The target is the Tse2 ADP-ribosyltransferase toxin domain-containing protein from Gammaproteobacteria; the chain shown may be one domain of it.

Target sequence: MFPKEFFIVPEELFRLGNSTSPKLSNVRQRDVDTTEINGIRVIIANGKGISVFDKEGINESPMTGWVWRFPPNTKPPVGLKMVQDKPHHYCISPMQNMPIDKFKGLLEEMALKATRVFKKEGKVV

The site mixes charge and grease. Arg15, Lys23, Arg28, Arg30, Lys86, Lys119 and Lys123 make much of it positive, with Asp31 and Glu60 as acidic exceptions. Between them lie Leu16, Phe53, Pro62, Met63 and Val125, which offer oily surface.

The binder is a 67-residue minibinder that meets this site mainly through helix 1, the loop after it, the start of helix 2, and helix 4.

Starting binder sequence: MSDEELLEYFYDFFPDEDLEELERLVEAGGDEEDIDKLNLDEDDEDFRENARQYFRIMRRIRRAARR

Here is the predicted structure of the unmutated complex.
Amino acid sequence: MFPKEFFIVPEELFRLGNSTSPKLSNVRQRDVDTTEINGIRVIIANGKGISVFDKEGINESPMTGWVWRFPPNTKPPVGLKMVQDKPHHYCISPMQNMPIDKFKGLLEEMALKATRVFKKEGKVV
Amino acid sequence: MSDEELLEYFYDFFPDEDLEELERLVEAGGDEEDIDKLNLDEDDEDFRENARQYFRIMRRIRRAARR
């Protein structure tokens, strides 16, 4: 039954990025819900966040690029959690409301825990 | 996998500005070769290939919607 919440990376998880980065801190409007407080954009902690996939999920991707891996039992930085919203898909999400720049900083810390593992060839669409 | 499900993978990869430019190109009836003229966030071969894939999916969705 989804969503499921985890305070560790519960299984090996993967993210498509480029040759130098898993591109975690590139937070887009559709990744999160936000509000503005005194001119500061604040992310609402509601389970949305940055996508990572298990092996089956990343294999279904049509994209080309470098695949980055988080080992099982990786501890996210304090302030982040893992939310599984459907089979094969997780979001790296804030534990509580926070300014978007803080979230990006935590995502940069999380990115340091991944390793680049292989180049994925895209699928013809 | 449906075209809409495929698009979800691309949304995490591209900045909003790139997605908007690619969508405008599709709406204008542009060709895939016109992607090379866009000032996208990255300029490597993988990034451009992913942009072409997004373009093809968006064009396919748009053509199906006109029917």

Structures and binding changes alike are computer predictions, and no experiment has confirmed them. Each candidate carries two substitutions on the template, the best design so far. A candidate predicted to bind more strongly becomes the new template; otherwise the template stays.

## E8S and D12S

Both substitutions sit on helix 1 and swap an acid for a small, neutral serine. In the template, Glu8 forms a salt bridge with target Lys86. Asp12 pairs with Arg28 and hydrogen-bonds to Ser51, but also lies close to the like-charged Asp31.

Does the E8S, D12S variant enhance binding of the binder to the target? No, it is predicted to reduce binding, so the template stays. Ser8 has no steady target contact, and Ser12 keeps only hydrogen bonds to Arg15. The likely cost is the loss of two acids facing basic residues.

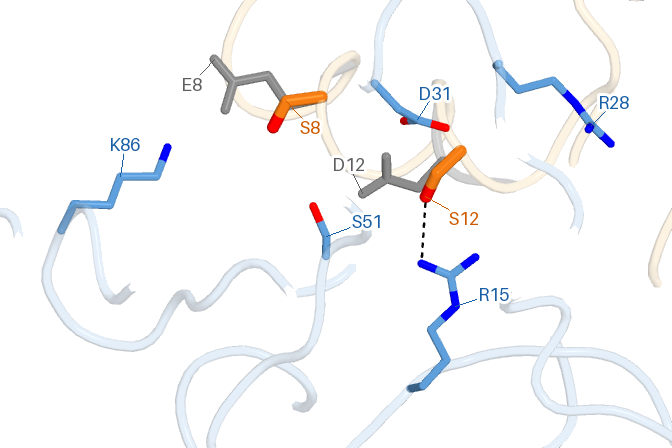
Close-up of E8S and D12S, with the old side chains in gray, the new ones in orange and target residues including Arg28, Asp31 and Lys86 in blue. These views use one predicted model apiece and draw its polar contacts as dashes; the discussion ignores those that don't recur across predictions.

## L19I and R60Q

Leu19, on helix 2, only grazes target Arg30. Arg60, near the end of helix 4, makes similarly light contact with Val125.

Up, down or flat: how does the L19I, R60Q variant affect binding? Down, by prediction, and the template is unchanged. Ile19 still grazes Arg30, while Gln60 has no steady contact. Nearby, binder Asp16 no longer rests against Gln29. These small shifts don't clearly explain the drop.

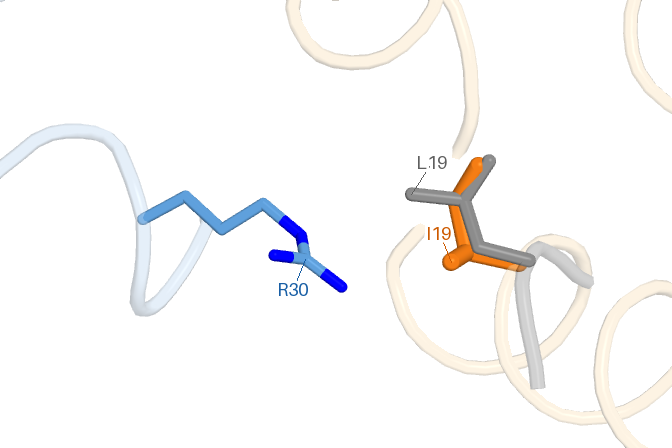
Close-up of L19I beside target Arg30.

## M1T and E42D

Met1, in the opening loop, lies against target Glu60. Glu42, in the loop before helix 4, forms a salt bridge with Lys23 and a hydrogen bond to Asn18.

Does M1T with E42D help or harm the binder's binding? It harms it, the model predicts, and the template stands. Thr1 has only a light touch on Glu60, and Asp42 is left with a faint contact to Lys23. Both new side chains are shorter, which probably limits their reach.

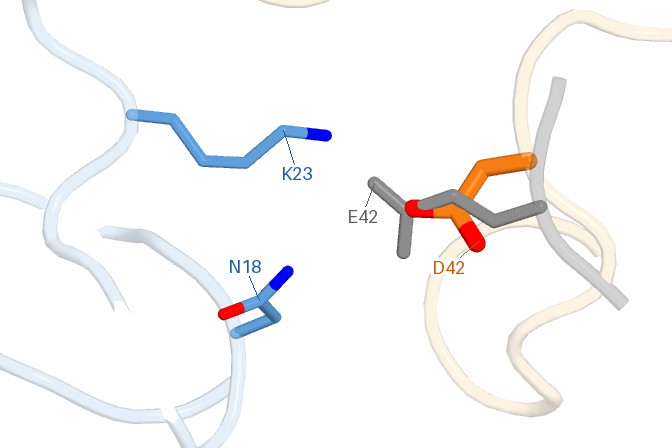
Close-up of E42D near target Asn18 and Lys23.

## F13T and D16N

Phe13, in the loop after helix 1, covers target Leu16 and Met63, while its backbone hydrogen-bonds to Lys23. Asp16, at the start of helix 2, lies on Arg28 and Gln29 and hydrogen-bonds to the backbone of Gln29.

Can F13T, D16N be ordered without worrying about losing binding? No, binding likely drops, so the template remains. Thr13 reaches only Met63, and Asn16 only Arg28. Binder Met1 and Tyr9 also come away from Glu60. A smaller, less oily residue 13 and a lost negative charge at 16 may both contribute.

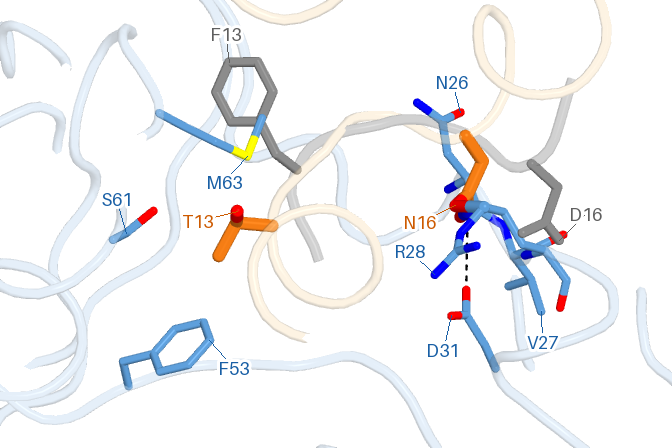
Close-up of F13T and D16N, with the old binder laid onto the new pose and target residues including Arg28, Phe53 and Met63 drawn.

## Y9I and F10L

These neighbors on helix 1 are both aromatic. Tyr9 lies over target Phe53, Glu60, Ser61 and Pro62, and its side chain hydrogen-bonds to the backbone of Gly57. Phe10 covers Pro62 and Met63.

Is Y9I, F10L harmful or helpful to the complex with the target? Harmful, and the predicted loss is large; the template stays. Ile9 keeps only Pro62, whereas Leu10 holds both of its partners. New contacts from binder Glu8 and Tyr11 to Arg30 don't make up for it. Isoleucine has neither tyrosine's ring nor its hydroxyl, which plausibly matters here.

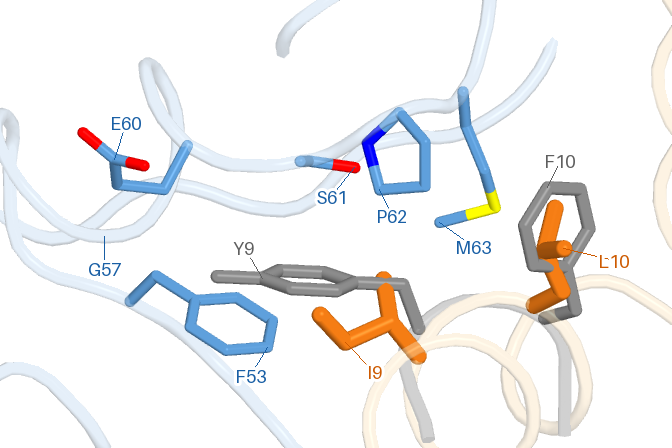
Close-up of Y9I and F10L near target Phe53, Gly57, Pro62 and Met63.

## Y9Q and E42K

Tyr9 comes up again, with its broad contact around Pro62 and its hydrogen bond to Gly57. The second substitution reverses the charge of Glu42, the partner of target Lys23 and Asn18.

Is the Y9Q, E42K variant a stronger or weaker binder than the template? Much weaker, according to the prediction, and it is not carried forward. The modelled complex is too uncertain for its new contacts to be read. Still, Lys42 would bring a positive charge toward Lys23, an unfavorable pairing.

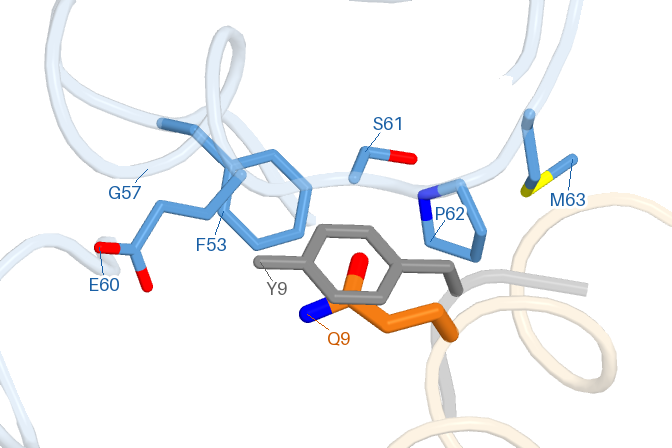
Close-up of Y9Q near target Phe53, Gly57, Glu60 and Pro62.

## F10I and E42A

Phe10 covers target Pro62 and Met63 from helix 1. Glu42 holds Lys23 and Asn18 from its loop.

Does the F10I, E42A variant enhance binding? No, it is predicted to reduce binding, and the template holds. Ile10 keeps Met63 but loses Pro62, and Ala42 has no steady contact. Binder Gln53 gains contacts with Pro62 and Met63, while Phe13 lets go of Leu16 and Lys23. The missing charge opposite Lys23 is one likely factor.

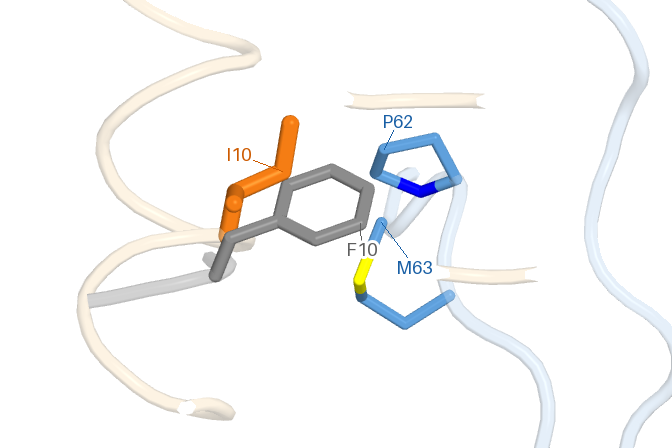
Close-up of F10I near target Pro62 and Met63.

## D12A and Q53I

Asp12 pairs with target Arg28 and bonds to Ser51, with Asp31 uncomfortably near. Gln53, on helix 4, hydrogen-bonds to the backbone of Lys123 and lies against Val125.

Up, down or flat: how does D12A, Q53I affect binding? Up, by prediction, so both substitutions join the template. Ala12 keeps a backbone hydrogen bond to Arg15, and Ile53 settles against Pro62. Binder Glu49 also gains contact with Thr64. An oily side chain suits Pro62, but the two effects can't be separated. Easing the charge clash with Asp31 can't be the whole story, because D12S eased it too, alongside E8S, and lost.

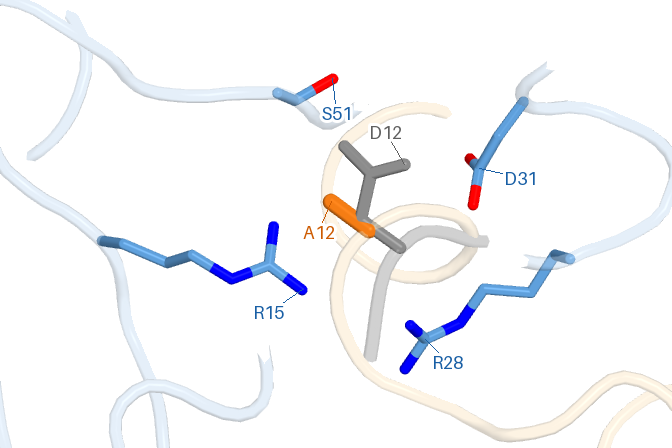
Close-up of D12A near target Arg15, Arg28, Asp31 and Ser51.

## F10M and E42D

In the updated template, Phe10 still covers target Pro62 and Met63, and Glu42 still engages Lys23 and Asn18.

Does F10M with E42D help or harm binding? It harms it badly, the model predicts, and the template stays. Met10 keeps Met63 but not Pro62. Asp42 retains the Lys23 salt bridge but loses Asn18. Methionine is oily but has no aromatic ring, which may be part of the problem.

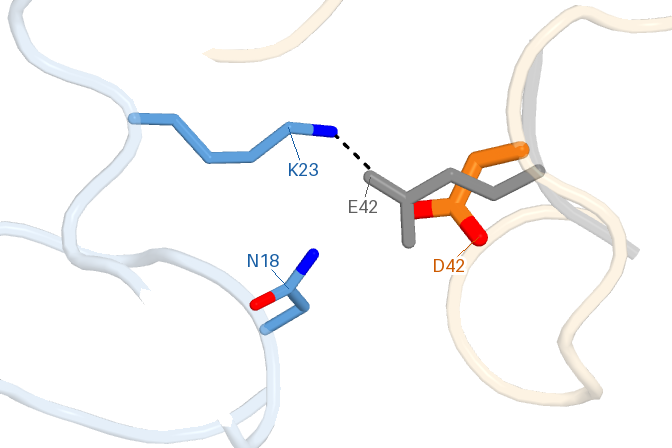
Close-up of E42D near target Asn18 and Lys23.

## E49Y and N50R

These neighbors are on helix 4. Glu49 rests on target Thr64. Asn50 touches Met63 and Thr64, and its side chain hydrogen-bonds to the backbone of Thr64.

Can E49Y, N50R be ordered without worrying about losing binding? No, binding likely drops a long way, and the template is kept. The model finds no arrangement it can trust, so the new contacts are unknown. Both incoming side chains are larger, and may be hard to fit in an already occupied spot.

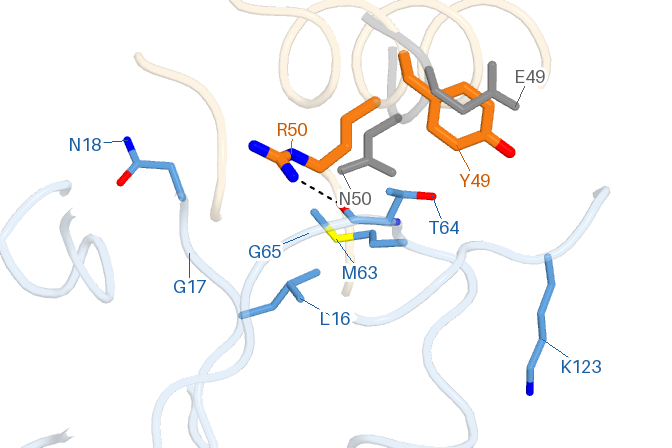
Close-up of E49Y and N50R near target Met63, Thr64, Gly65 and Lys123.

## E8Q and E42L

In the current template, Glu8 only lightly meets target Lys86. Glu42 keeps its salt bridge with Lys23 and its hydrogen bond to Asn18.

Is E8Q, E42L harmful or helpful to the complex? Harmful, by prediction, so the template doesn't change. Gln8 meets Lys86 as lightly as before, but Leu42 has no steady contact. Leucine can't replace the charge that pairs with Lys23, a probable reason for the loss.

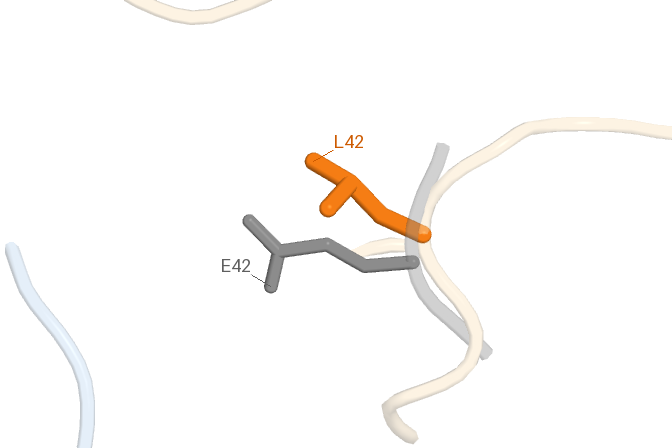
Close-up of E42L, with the old binder laid onto the new pose and no target residue near enough to be drawn.

## M1Q and F13Q

Met1 lies against target Glu60. Phe13 covers Leu16 and Met63, and its backbone now hydrogen-bonds to Arg28.

Is the M1Q, F13Q variant a stronger or weaker binder than the template? Stronger, the model predicts, and both substitutions are carried forward. Gln1 hydrogen-bonds to the backbone of Glu60 and to Lys123. Gln13 gives up Met63 but touches Arg15 and Leu16 and hydrogen-bonds to the backbone of Leu16. Binder Asp16 also forms a salt bridge with Arg28. The added polar contacts may account for the gain, though the share of each substitution is unknown.

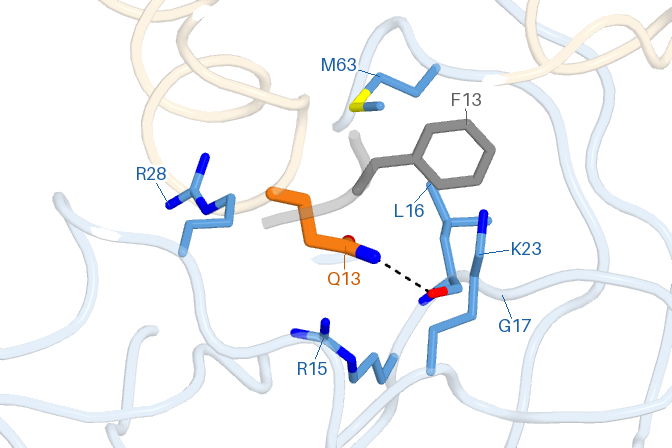
Close-up of F13Q near target Arg15, Leu16, Arg28 and Met63.

## E27D and E42P

Glu27, on helix 2, has no steady target contact. Glu42 has its salt bridge with target Lys23.

Does the E27D, E42P variant enhance binding? No, it is predicted to reduce binding, and the template stays. Asp27 remains without a contact, and Pro42 has none either. The lost charge opposite Lys23 is the likelier cause, although E27D isn't tested alone.

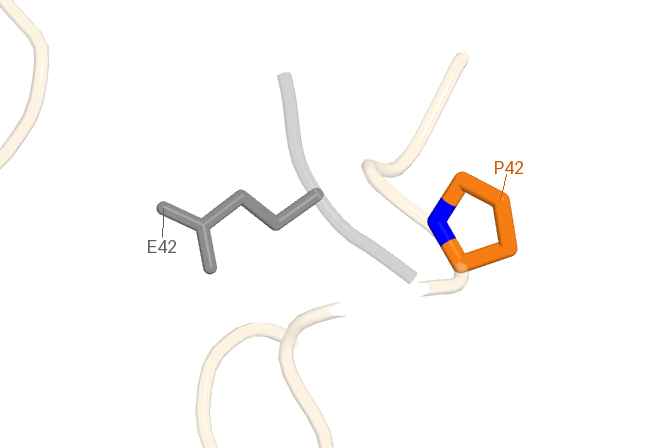
Close-up of E42P, with the old binder laid onto the new pose and no target residue near enough to be drawn.

## E27D and D46N

Glu27 is again free of the target. Asp46, on helix 4, forms a salt bridge with target Lys119, hydrogen-bonds to Thr64 and lies against Thr64 and Gly65.

Up, down or flat: how does E27D, D46N affect binding? Down, by prediction, leaving the template in place. Asn46 still touches Thr64 and hydrogen-bonds to Lys119, but it has no charge to offer that lysine. This probably weakens the pairing.

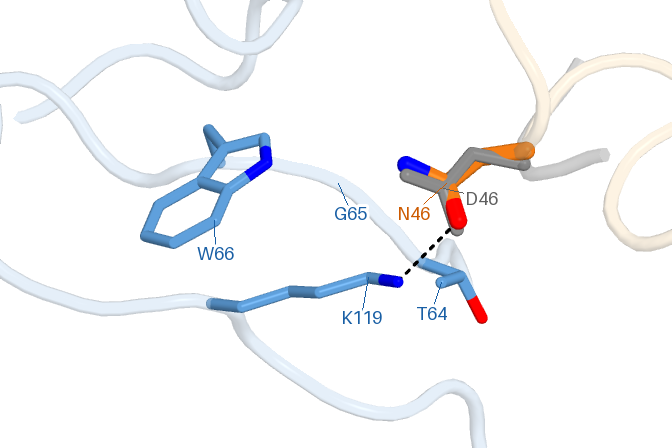
Close-up of D46N near target Thr64, Gly65, Trp66 and Lys119.

## E20A and D46N

Glu20, on helix 2, has no steady target contact. Asp46 is the same anchor to target Lys119 and Thr64.

Does E20A with D46N help or harm binding? It harms it severely, the model predicts, and the template remains. Asn46 lies against Thr64 and Gly65 but loses both the Lys119 salt bridge and the Thr64 hydrogen bond. Binder Asp16 and Ile57 also lose contacts, with Arg30 and Pro62. Losing the charge at 46 fits the result, though E20A may add to it.

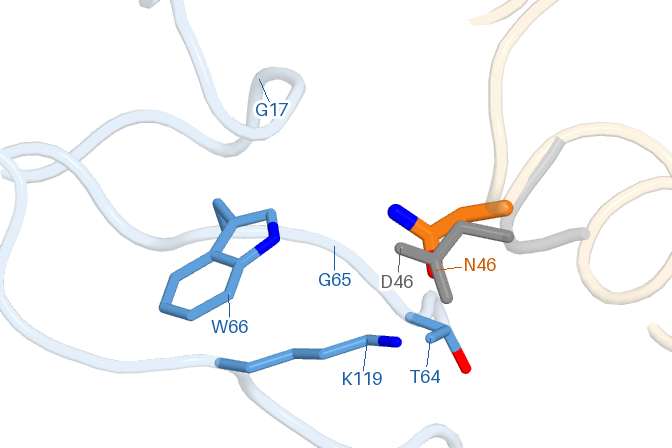
Close-up of D46N near target Gly17, Thr64, Gly65 and Lys119.

## I53M and R60D

Ile53 lightly meets target Pro62, Gly122, Lys123 and Val125 from helix 4. Arg60 grazes Val125.

Can I53M, R60D be ordered without worrying about losing binding? No, binding likely drops, so the template is retained. Met53 actually sits more firmly on Lys123 and Val125, and Asp60 still grazes Val125. Elsewhere, binder Gln1 loses its hydrogen bond to Lys123. The contacts give no clear explanation.

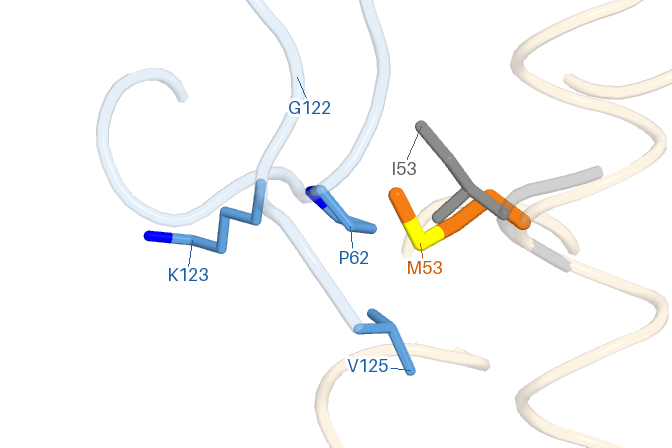
Close-up of I53M near target Pro62, Gly122, Lys123 and Val125.

## G30L and D46N

Gly30, in a loop, has no steady target contact. Asp46 holds target Lys119 and Thr64 as before.

Is G30L, D46N harmful or helpful to the complex? Harmful, with a large predicted loss, and the template stands. Leu30 gains no steady contact. Asn46 keeps Thr64 and Gly65 but loses the salt bridge and hydrogen bond. Binder Gln1 also loses Lys123. The missing charge opposite Lys119 is again a plausible cause, with G30L's share unknown.

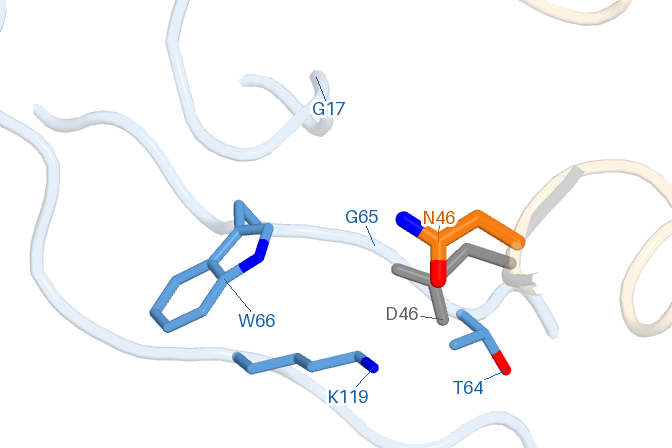
Close-up of D46N near target Thr64, Gly65, Trp66 and Lys119.

## Y9N and Q13N

Tyr9 spans target Phe53, Gly57, Glu60, Ser61 and Pro62, with its hydrogen bond to the backbone of Gly57. Gln13 touches Arg15 and Leu16 and bonds to the backbone of Leu16.

Is the Y9N, Q13N variant stronger or weaker than the template? Much weaker, by prediction, and it goes no further. Asn9 reaches only Ser61. Asn13 touches Leu16, Phe53 and Met63 but loses its hydrogen bond. Asparagine is too small to cover what tyrosine covers, a likely contributor.

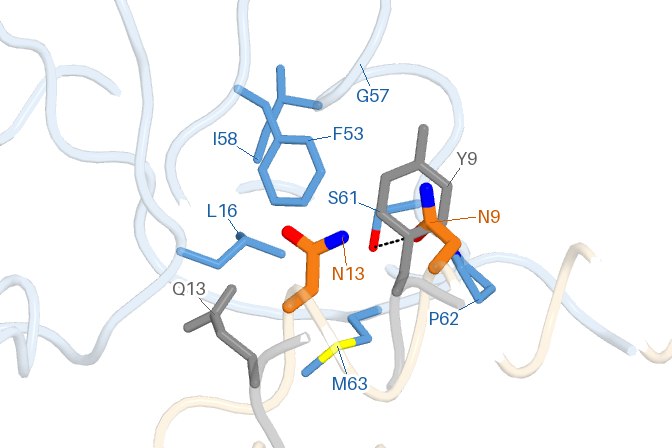
Close-up of Y9N and Q13N near target Leu16, Phe53, Gly57, Ser61 and Pro62.

## Q1F and L19G

Gln1 hydrogen-bonds to the backbone of target Glu60 and to Lys123. Leu19 grazes Arg30.

Does the Q1F, L19G variant enhance binding? No, it is predicted to reduce binding greatly, and the template stays. Phe1 lies against Glu60 without either hydrogen bond, and Gly19 has no steady contact. Phenylalanine's side chain can't form those hydrogen bonds, which may explain part of the loss.

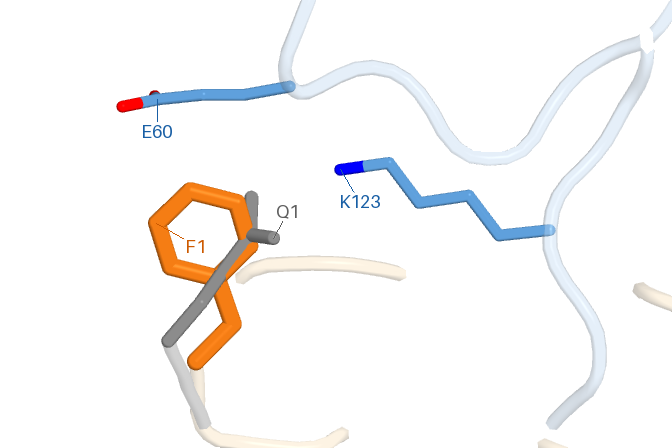
Close-up of Q1F near target Glu60 and Lys123.

## The final design

The best design is the template that carries D12A, Q53I, M1Q and F13Q. It is predicted to bind far more strongly than the starting binder, through a confidently modelled interface.

Final binder sequence: QSDEELLEYFYAQFPDEDLEELERLVEAGGDEEDIDKLNLDEDDEDFRENARIYFRIMRRIRRAARR

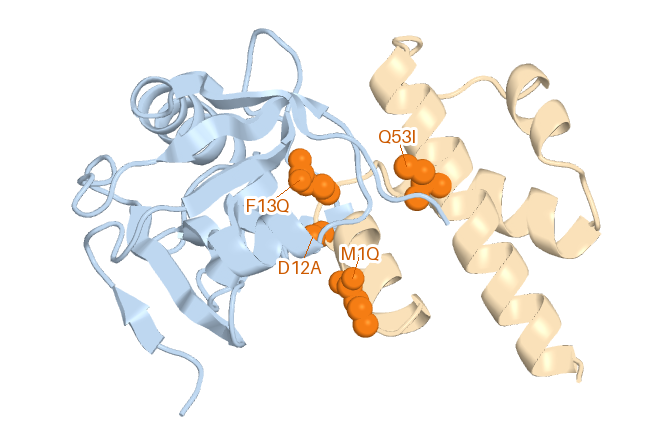
The whole final complex, with the target in pale blue, the binder in pale orange and the side chains that differ from the start as orange spheres.

## What this target wants from a binder

The predictions favor aromatic side chains at positions 9 and 10, against Phe53, Pro62 and Met63 of the target. Every replacement tried at either position loses, though always alongside another substitution. Tyr9 adds a hydrogen bond to Gly57, so a merely oily or merely polar substitute looks like a poor trade.

They also favor acids opposite the target's lysines. Asp46 faces Lys119, and all three candidates with asparagine there lose. Glu42 faces Lys23, and aspartate, lysine, alanine, leucine and proline all appear in losing candidates. Asp16, which meets Arg28 and Arg30 in the final model, also looks worth keeping, on thinner evidence.

Not every spot near an arginine needs an acid. At position 12, close to Asp31, alanine appears in a winning pair and serine in a losing one.

Glutamine is favored at positions 1 and 13, where it can hydrogen-bond to Glu60, Lys123 and Leu16. The other residues tried there fare worse, always in company. Isoleucine is the best choice seen at 53, beside Pro62 and Val125, while Glu49 and Asn50 are safer left alone than enlarged together.

The main things to avoid, as far as the predictions go, are trading away the aromatic pair, neutralizing the acids that face lysines, and assuming that extra contact at one residue is enough to raise the predicted binding.